# Swapping side chains on a minibinder for a universal stress protein

A methionine sat in the middle of the binding site, on a largely helical, leucine-rich surface of a universal stress protein from Anthocerotibacteraceae. A 68-residue minibinder laid its β-strands across it.

Target: MFRKLLVPMDFSAAALEACRIATELAQSGGATLWLLKIIEPSQETLNLEPMMALGAQQMFHDLDEQLLDANHTRLDALAQTLRDQGIPVETTVARGHPQDLVCRLAEDQGVDLIVMGSRGLGAFKQLFLGSVSNYVLQHASCPVLITRAPGSEPLN

Starting binder: DDNSTTKTYTFRSDERNVTVHVEIIIDKDRGTVTLIYFRYDYDDGTIKIVTITIDDDGRLTVTEETIR

Here is the predicted structure of the unmutated complex.
């Protein structure tokens, strides 16, 4: 029986559907949800490495702190709605690379099941799996449940 | 309250004879950067403006203009 469910959360439709399904599993089995938002360093994602030559280290630090704070608030609001339904929910907003952190957190925290969407924000819509979910399936030390988000695609 | 936050920065490089003004807009509801504006004020009077816009899918658009 699952006791700890990890739900990577980038607020895409796929991730929100994964969260909905994980909530149902947690309710039936009495599990705790771990909502995980990972923020990649702004220096890398914005391709602003040349600004480092101008001494912009404090700017990137301030920006990353602002993004952590905003995402922590957003994630906590989601978590609170789930806690109001009687589900134990823990939240983590971390800076790093999603592939590495999802697998490491699952192992280090004794996660029994990872529940994640097939794709995240920015993934090519033609792909069945995004790069993060594909990596997690290959490297996770626990079972992985991949969910589909029917509302994330145009109706055909 | 406000769905966005604006951050501004100024950097000086005596080596490159330039002062750089930066404006960054963060959408607090999305938790993302949506716009970065750079104004490079060179000591010789040249101005370079670089604007980076980030859309909802995370795609970057970069424009550049130099004024003498």
């Amino acid at each position: 029986m699952f006791r700890k469910l990890l739900v990577p959360m980038d607020f895409s439709a796929a991730a929100l559907e994964a969260c909905r399904i994980a909530t149902e599993l947690a309710q039936s089995g009495g599990a705790t949800l771990w909502l995980l938002k990972i923020i990649e360093p702004s220096q890398e994602t914005l391709n602003l490495e040349p600004m480092m030559a101008l001494g912009a280290q404090q700017m990137f630090h301030d920006l990353d702190e602002q993004l952590l704070d905003a995402n922590h608030t957003r994630l906590d609001a989601l978590a609170q709605t789930l806690r109001d339904q009687g589900i134990p929910v823990e939240t983590t907003v971390a800076r790093g690379h999603p592939q590495d952190l999802v697998c490491r957190l699952a192992e280090d925290q004794g996660v029994d099941l990872i529940v994640m969407g097939s794709r995240g924000l920015g993934a090519f819509k033609q792909l069945f799996l995004g790069s993060v979910s594909n990596y997690v399936l290959q490297h996770a030390s626990c079972p992985v449940l991949i969910t589909r988000a029917p509302g994330s695609e145009p109706l055909n | 309250d406000d769905n966005s936050t604006t951050k501004t920065y100024t950097f000086r490089s005596d080596e490159r004879n330039v002062t750089v003004h930066v404006e960054i807009i963060i959408d607090k509801d999305r938790g993302t950067v949506t716009l970065i504006y750079f104004r490079y004020d060179y000591d010789d009077g040249t101005i370079k403006i670089v604007t980076i816009t980030i859309d909802d899918d995370g795609r970057l658009t970069v424009t550049e203009e130099t004024i003498r």

All structures and binding outcomes here were computed, not measured. That methionine, target M59, met binder Y9, F11, V22 and I24. Each round applied swaps to the template, the best design so far.

## Round 1: V22I + L60F

Under V22I + L60F, the predicted interface became weaker, and the template stayed. Binder V22 had rested against target M59, while L60, on the fifth strand, grazed target L46. Both replacements were bulkier, but the variant could not be placed reliably, so crowding remained a guess.

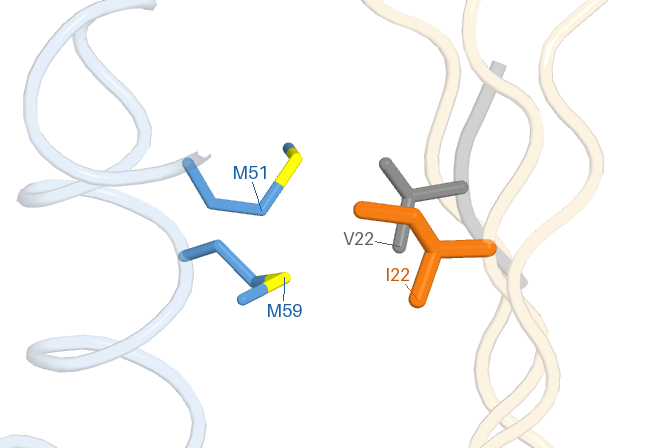
V22I near target M51 and M59, with the old side chain gray, the new one orange and target residues blue. Only one of the repeated predictions is pictured each time, with dashes for its possible hydrogen bonds; the text follows the consensus of the predictions, so the two can differ.

## Round 2: V33I + V50T

V33I + V50T gave a binder predicted to hold about as tightly as the template, which was retained. On the third strand, valine 33 had touched target L63 and L67; isoleucine kept only L67. Position 50 stayed off the interface. Gains at target M52 may have offset losses at M51 and L63.

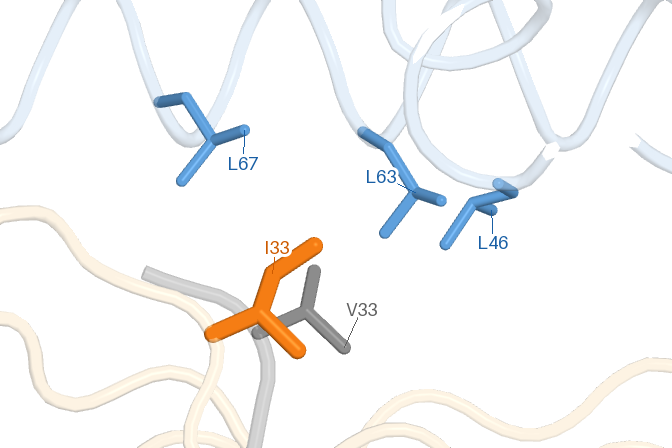
V33I with target L46, L63 and L67.

## Round 3: Y9I + S13I

The Y9I + S13I complex was predicted to hold far less tightly and was dropped. On the first strand, Y9 had lain against target M59 and D62, and S13 had brushed target L54. No dependable pose emerged, though losing the broad aromatic ring was a plausible cost.

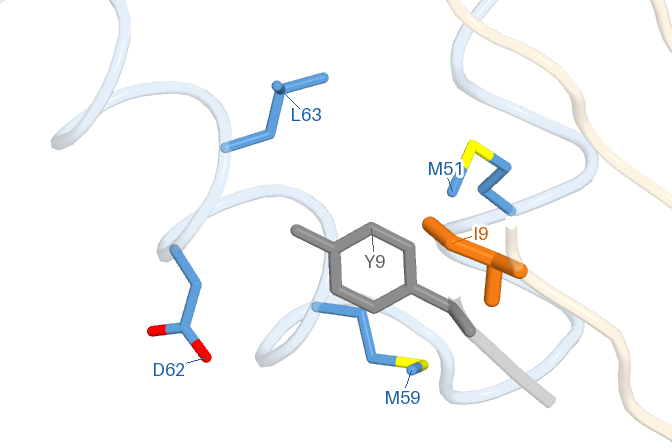
Y9I with target M51, M59, D62 and L63.

## Round 4: R16H + G31A

Between the template and R16H + G31A, the better predicted binder was the variant, which became the template. Loop residue R16 had skimmed target A53 and L54; histidine settled against L54. At the start of the third strand, alanine kept glycine's backbone hydrogen bond to target N71 and added contact with A70, N71 and R74. Its methyl group probably filled a small space, although either swap could have helped.

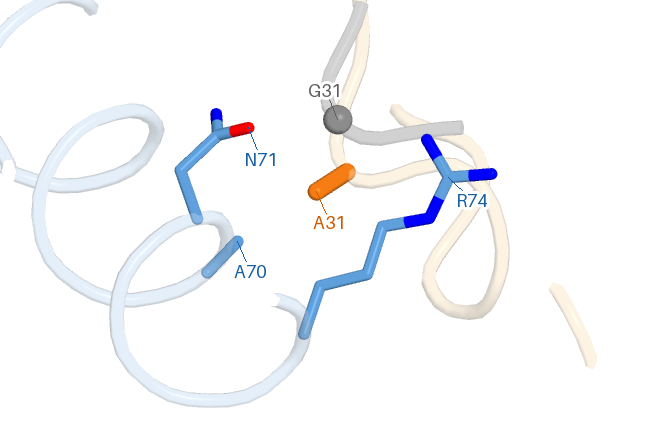
G31A with target A70, N71 and R74.

## Round 5: Y9W + I54L

With Y9W + I54L, the modelled interface grew far weaker, and the template stood. Tryptophan kept tyrosine's contact with target M59 and reached D62. However, leucine on the fourth strand lost isoleucine's hold on target L46, while binder I24 and I26 left target M59 and L63, respectively. The larger ring apparently could not compensate, and may have disturbed its neighbors.

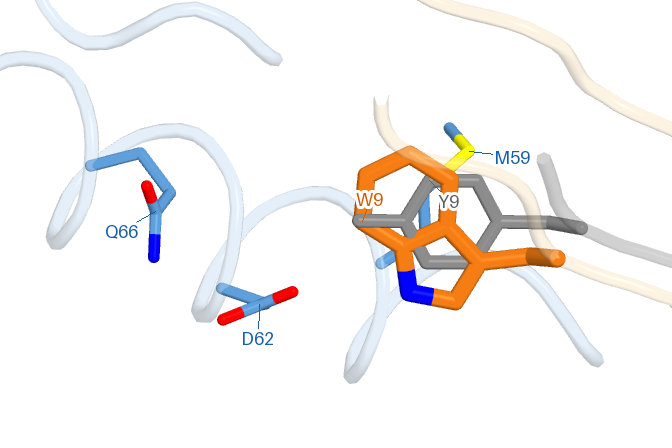
Y9W with target M59, D62 and Q66.

## Round 6: Y9R + Y42R

Y9R + Y42R produced a far looser predicted binder and was discarded. Binder Y9 had covered target M59, whereas Y42, on the third strand, had no consistent partner. Arginine might pair with target D62, but its charge suits methionine poorly. Without a trustworthy pose, the cause stayed uncertain.

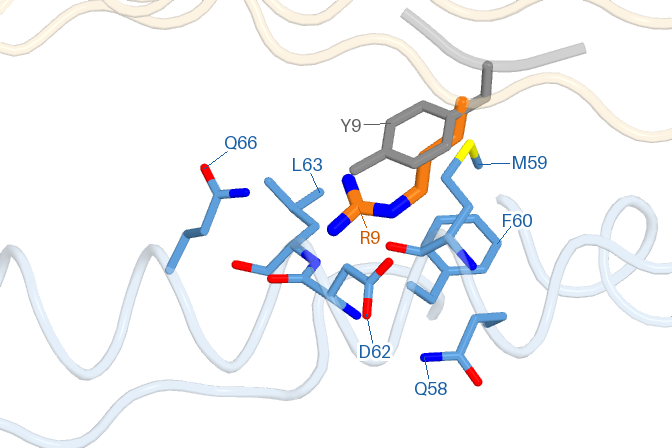
Y9R, laid onto the earlier design's pose, with target Q58, M59, F60, D62, L63 and Q66.

## Round 7: K28L + R30T

The K28L + R30T complex was predicted to hold more tightly and became the template. In this loop, K28 had made no lasting contact, while leucine just reached target A70. Threonine preserved the backbone hydrogen bond to target R74, and binder L60 gained target N47. Removing positive charges near R74 may have eased repulsion.

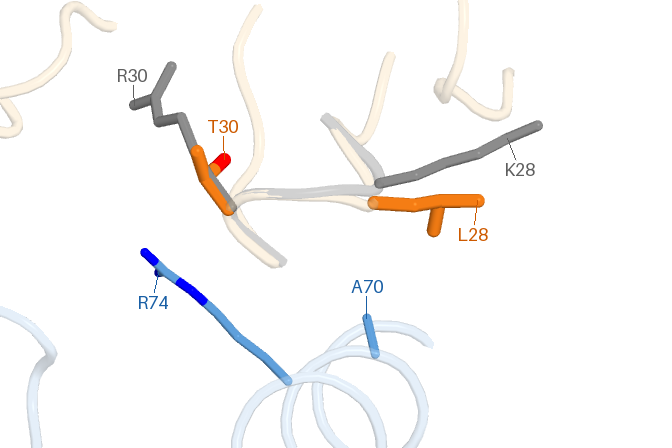
R30T and K28L with target A70 and R74.

## Round 8: T32D + V33I

Against T32D + V33I, the template was by far the better predicted binder and remained. Position 32 still grazed target L67, and position 33 still met L63 and L67. Yet the pose shifted, pulling binder I54 and L60 off target L46, and binder I52 off target L48. Since V33I had been tolerated earlier, suspicion fell on aspartate, a poor partner for leucine.

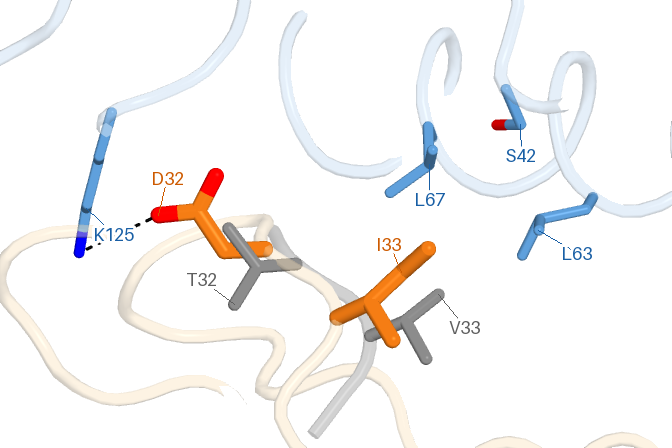
V33I and T32D with target S42, L63, L67 and K125.

## Round 9: T6I + F38I

Under T6I + F38I, the computed interface became stronger, and both swaps were carried forward. Position 6, on the first strand, stayed clear of the target. On the third, isoleucine met target L48 and M51 as phenylalanine had, while binder Y40 lost M51. These contacts did not explain the gain.

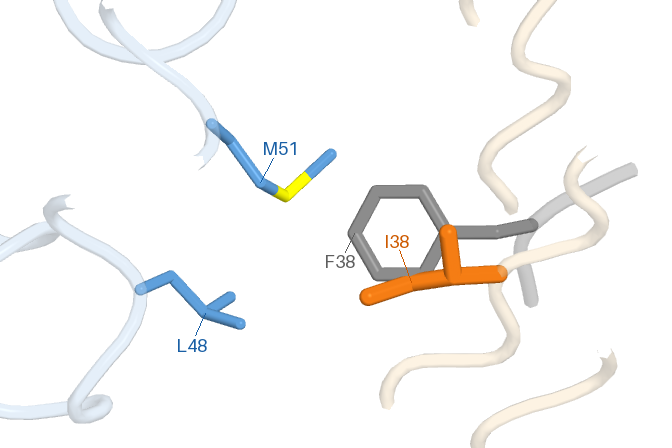
F38I with target L48 and M51.

## Round 10: I54W + D56L

I54W + D56L yielded a looser predicted binder, so the template stayed. Tryptophan still met target L46, but leucine in the adjoining loop gave up aspartate's slight touch on target L121. Binder A31 lost its hydrogen bond to target N71, and binder I38 and I52 left target L48. The bulky ring may have displaced the sheet.

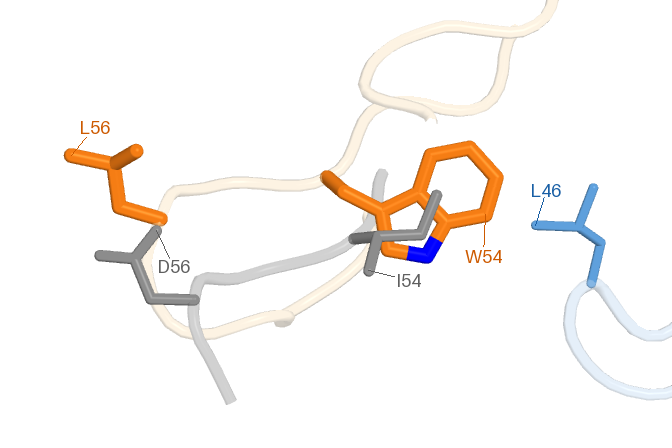
I54W and D56L with target L46.

## Round 11: I36M + I54V

The I36M + I54V complex was predicted to hold about as tightly as the template and was not adopted. On the third strand, methionine traded isoleucine's contact with target L46 for L48 and M59, while the shorter valine only brushed L46. Gains and losses seemingly balanced.

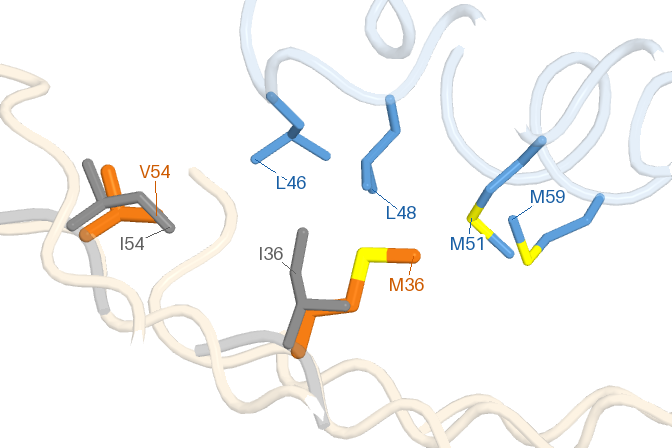
I36M and I54V with target L46, L48, M51 and M59.

## Round 12: A31G + V33I

Between the template and A31G + V33I, predicted binding favored the template, which was kept. Glycine retained the hydrogen bond to target N71 but lost alanine's snug fit against A70, N71 and R74. Position 33 still met target L63 and L67. Together with round 4, this suggested that the methyl group mattered.

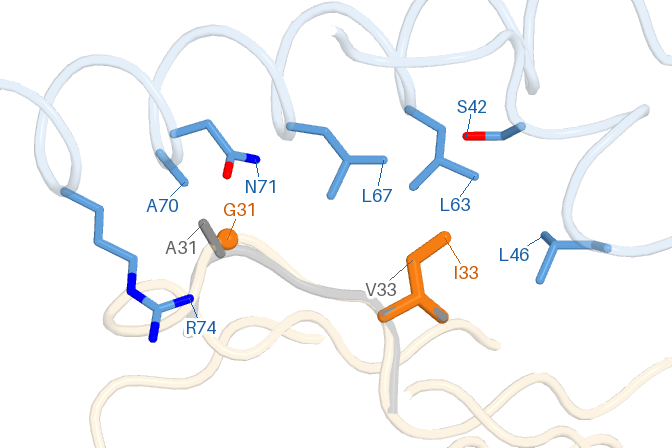
A31G and V33I with target S42, L46, L63, L67, A70, N71 and R74.

## Round 13: T32F + I38L

With T32F + I38L, the predicted interface became far weaker, and the template stood. Phenylalanine lost threonine's light touch on target L67, leucine kept target M51 but lost L48, and binder V33 left target L63. Both swaps removed β-branched residues, which favor strands, so shape may have mattered more than hydrophobicity.

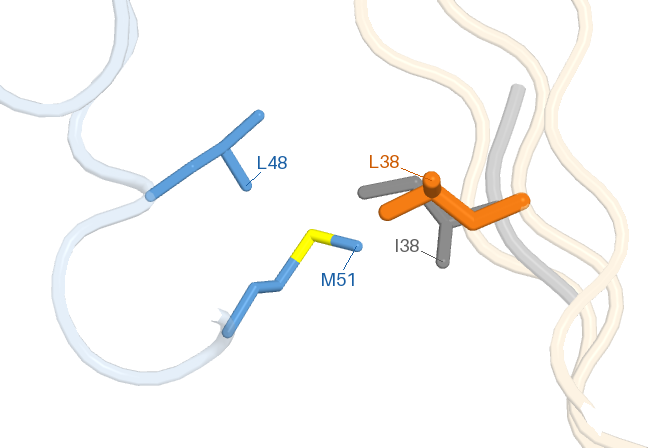
I38L with target L48 and M51.

## Round 14: Y9F + I24M

Y9F + I24M made a far looser predicted binder and was set aside. Position 9 still met target M59 and D62, and position 24, on the second strand, still met M59 and L63. Binder I52 and L60 lost target L48 and N47, respectively. The contacts did not show whether the missing hydroxyl or the more flexible methionine was responsible.

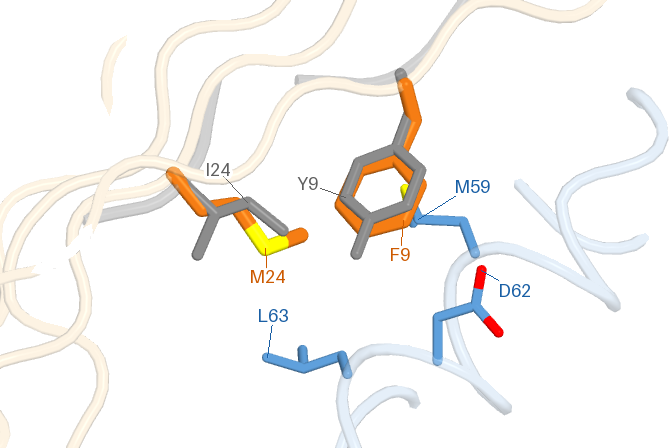
Y9F and I24M with target M59, D62 and L63.

## Round 15: H16W + A31S

The H16W + A31S complex was predicted to hold far less tightly, leaving the template unchanged. Tryptophan met target L54, as histidine had. Serine kept the bond to target N71 and added one to the A70 backbone, but lost contact with R74; binder I38 also left target L48. The new bond perhaps failed to repay burying a hydroxyl, though tryptophan could also have been responsible.

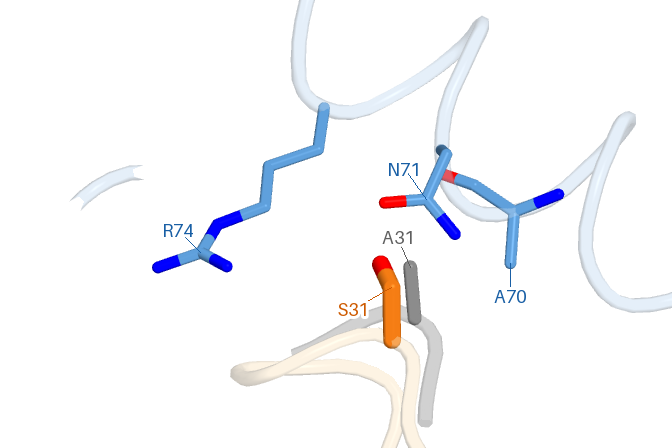
A31S with target A70, N71 and R74.

## Round 16: T30V + R59K

Neither the template nor T30V + R59K was clearly the better predicted binder, so the template stayed. Valine kept the backbone bond to target R74 and also leaned against it. On the fifth strand, lysine no longer sat near the like charge of target K125, as arginine had. Losing binder L60's contact with target N47 may have cancelled these benefits.

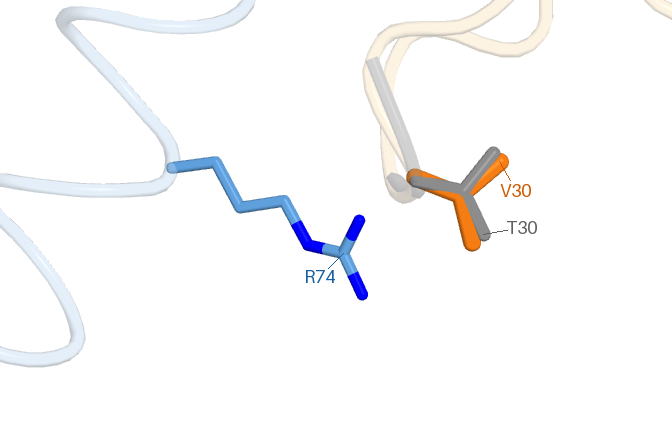
T30V with target R74.

## Round 17: V20S + L60I

Under V20S + L60I, the modelled interface was about as strong as before, and the template was kept. On the second strand, valine had grazed target M51 and L54; serine grazed only L54. Isoleucine exchanged leucine's firm contact with target L46 and N47 for light contact with T45 and L46. Binder V18 and Y40 gained target L54 and M51, respectively, perhaps compensating.

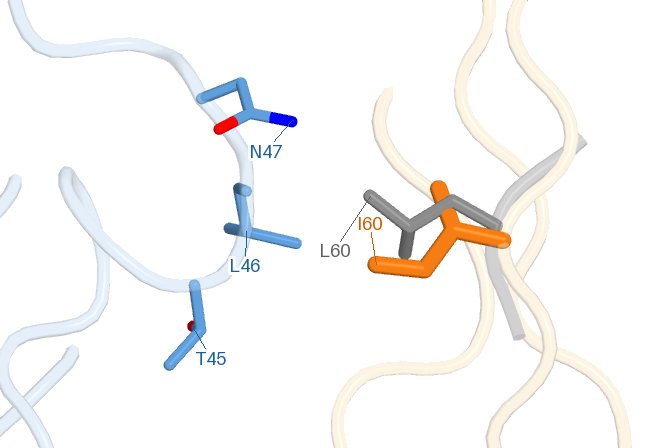
L60I with target T45, L46 and N47.

## The final design

The best design came from round 9 and carried T6I + R16H + K28L + R30T + G31A + F38I. It was predicted to bind far better than the start, with a confidently modelled interface.

Final binder: DDNSTIKTYTFRSDEHNVTVHVEIIIDLDTATVTLIYIRYDYDDGTIKIVTITIDDDGRLTVTEETIR

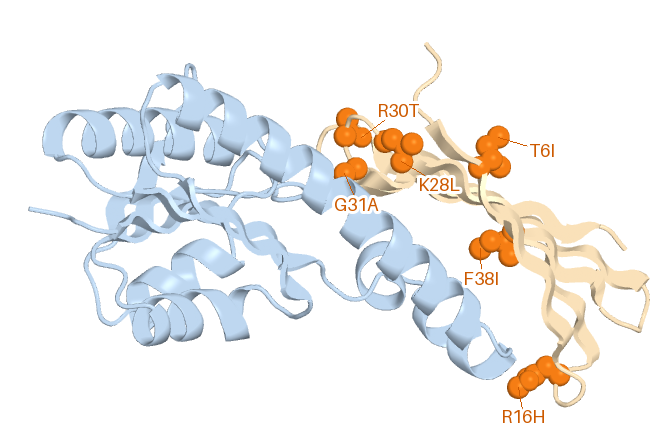
The final complex, with the target pale blue, the binder pale orange and side chains that differ from the start as orange spheres.

## What this target wants

The predictions favored a sheet of well-fitted, mostly hydrophobic side chains. Binder Y9, V22, I24, I26 and V33 covered the patch around target M59, L63 and L67, while F11 and H16 met target L54. Binder I36, I38, I52, I54 and L60 covered target L46 and L48, with isoleucine favored at 38 and a β-branched residue at 54. Near target N71 and R74, backbone hydrogen bonds from binder positions 29 to 31 held the turn, where the predictions favored alanine at 31 and uncharged residues at 28 and 30.

They argued against replacing binder Y9 or T32, and against tryptophan at binder positions 16 or 54. Because every swap came paired with another, these preferences remained inferences about individual positions.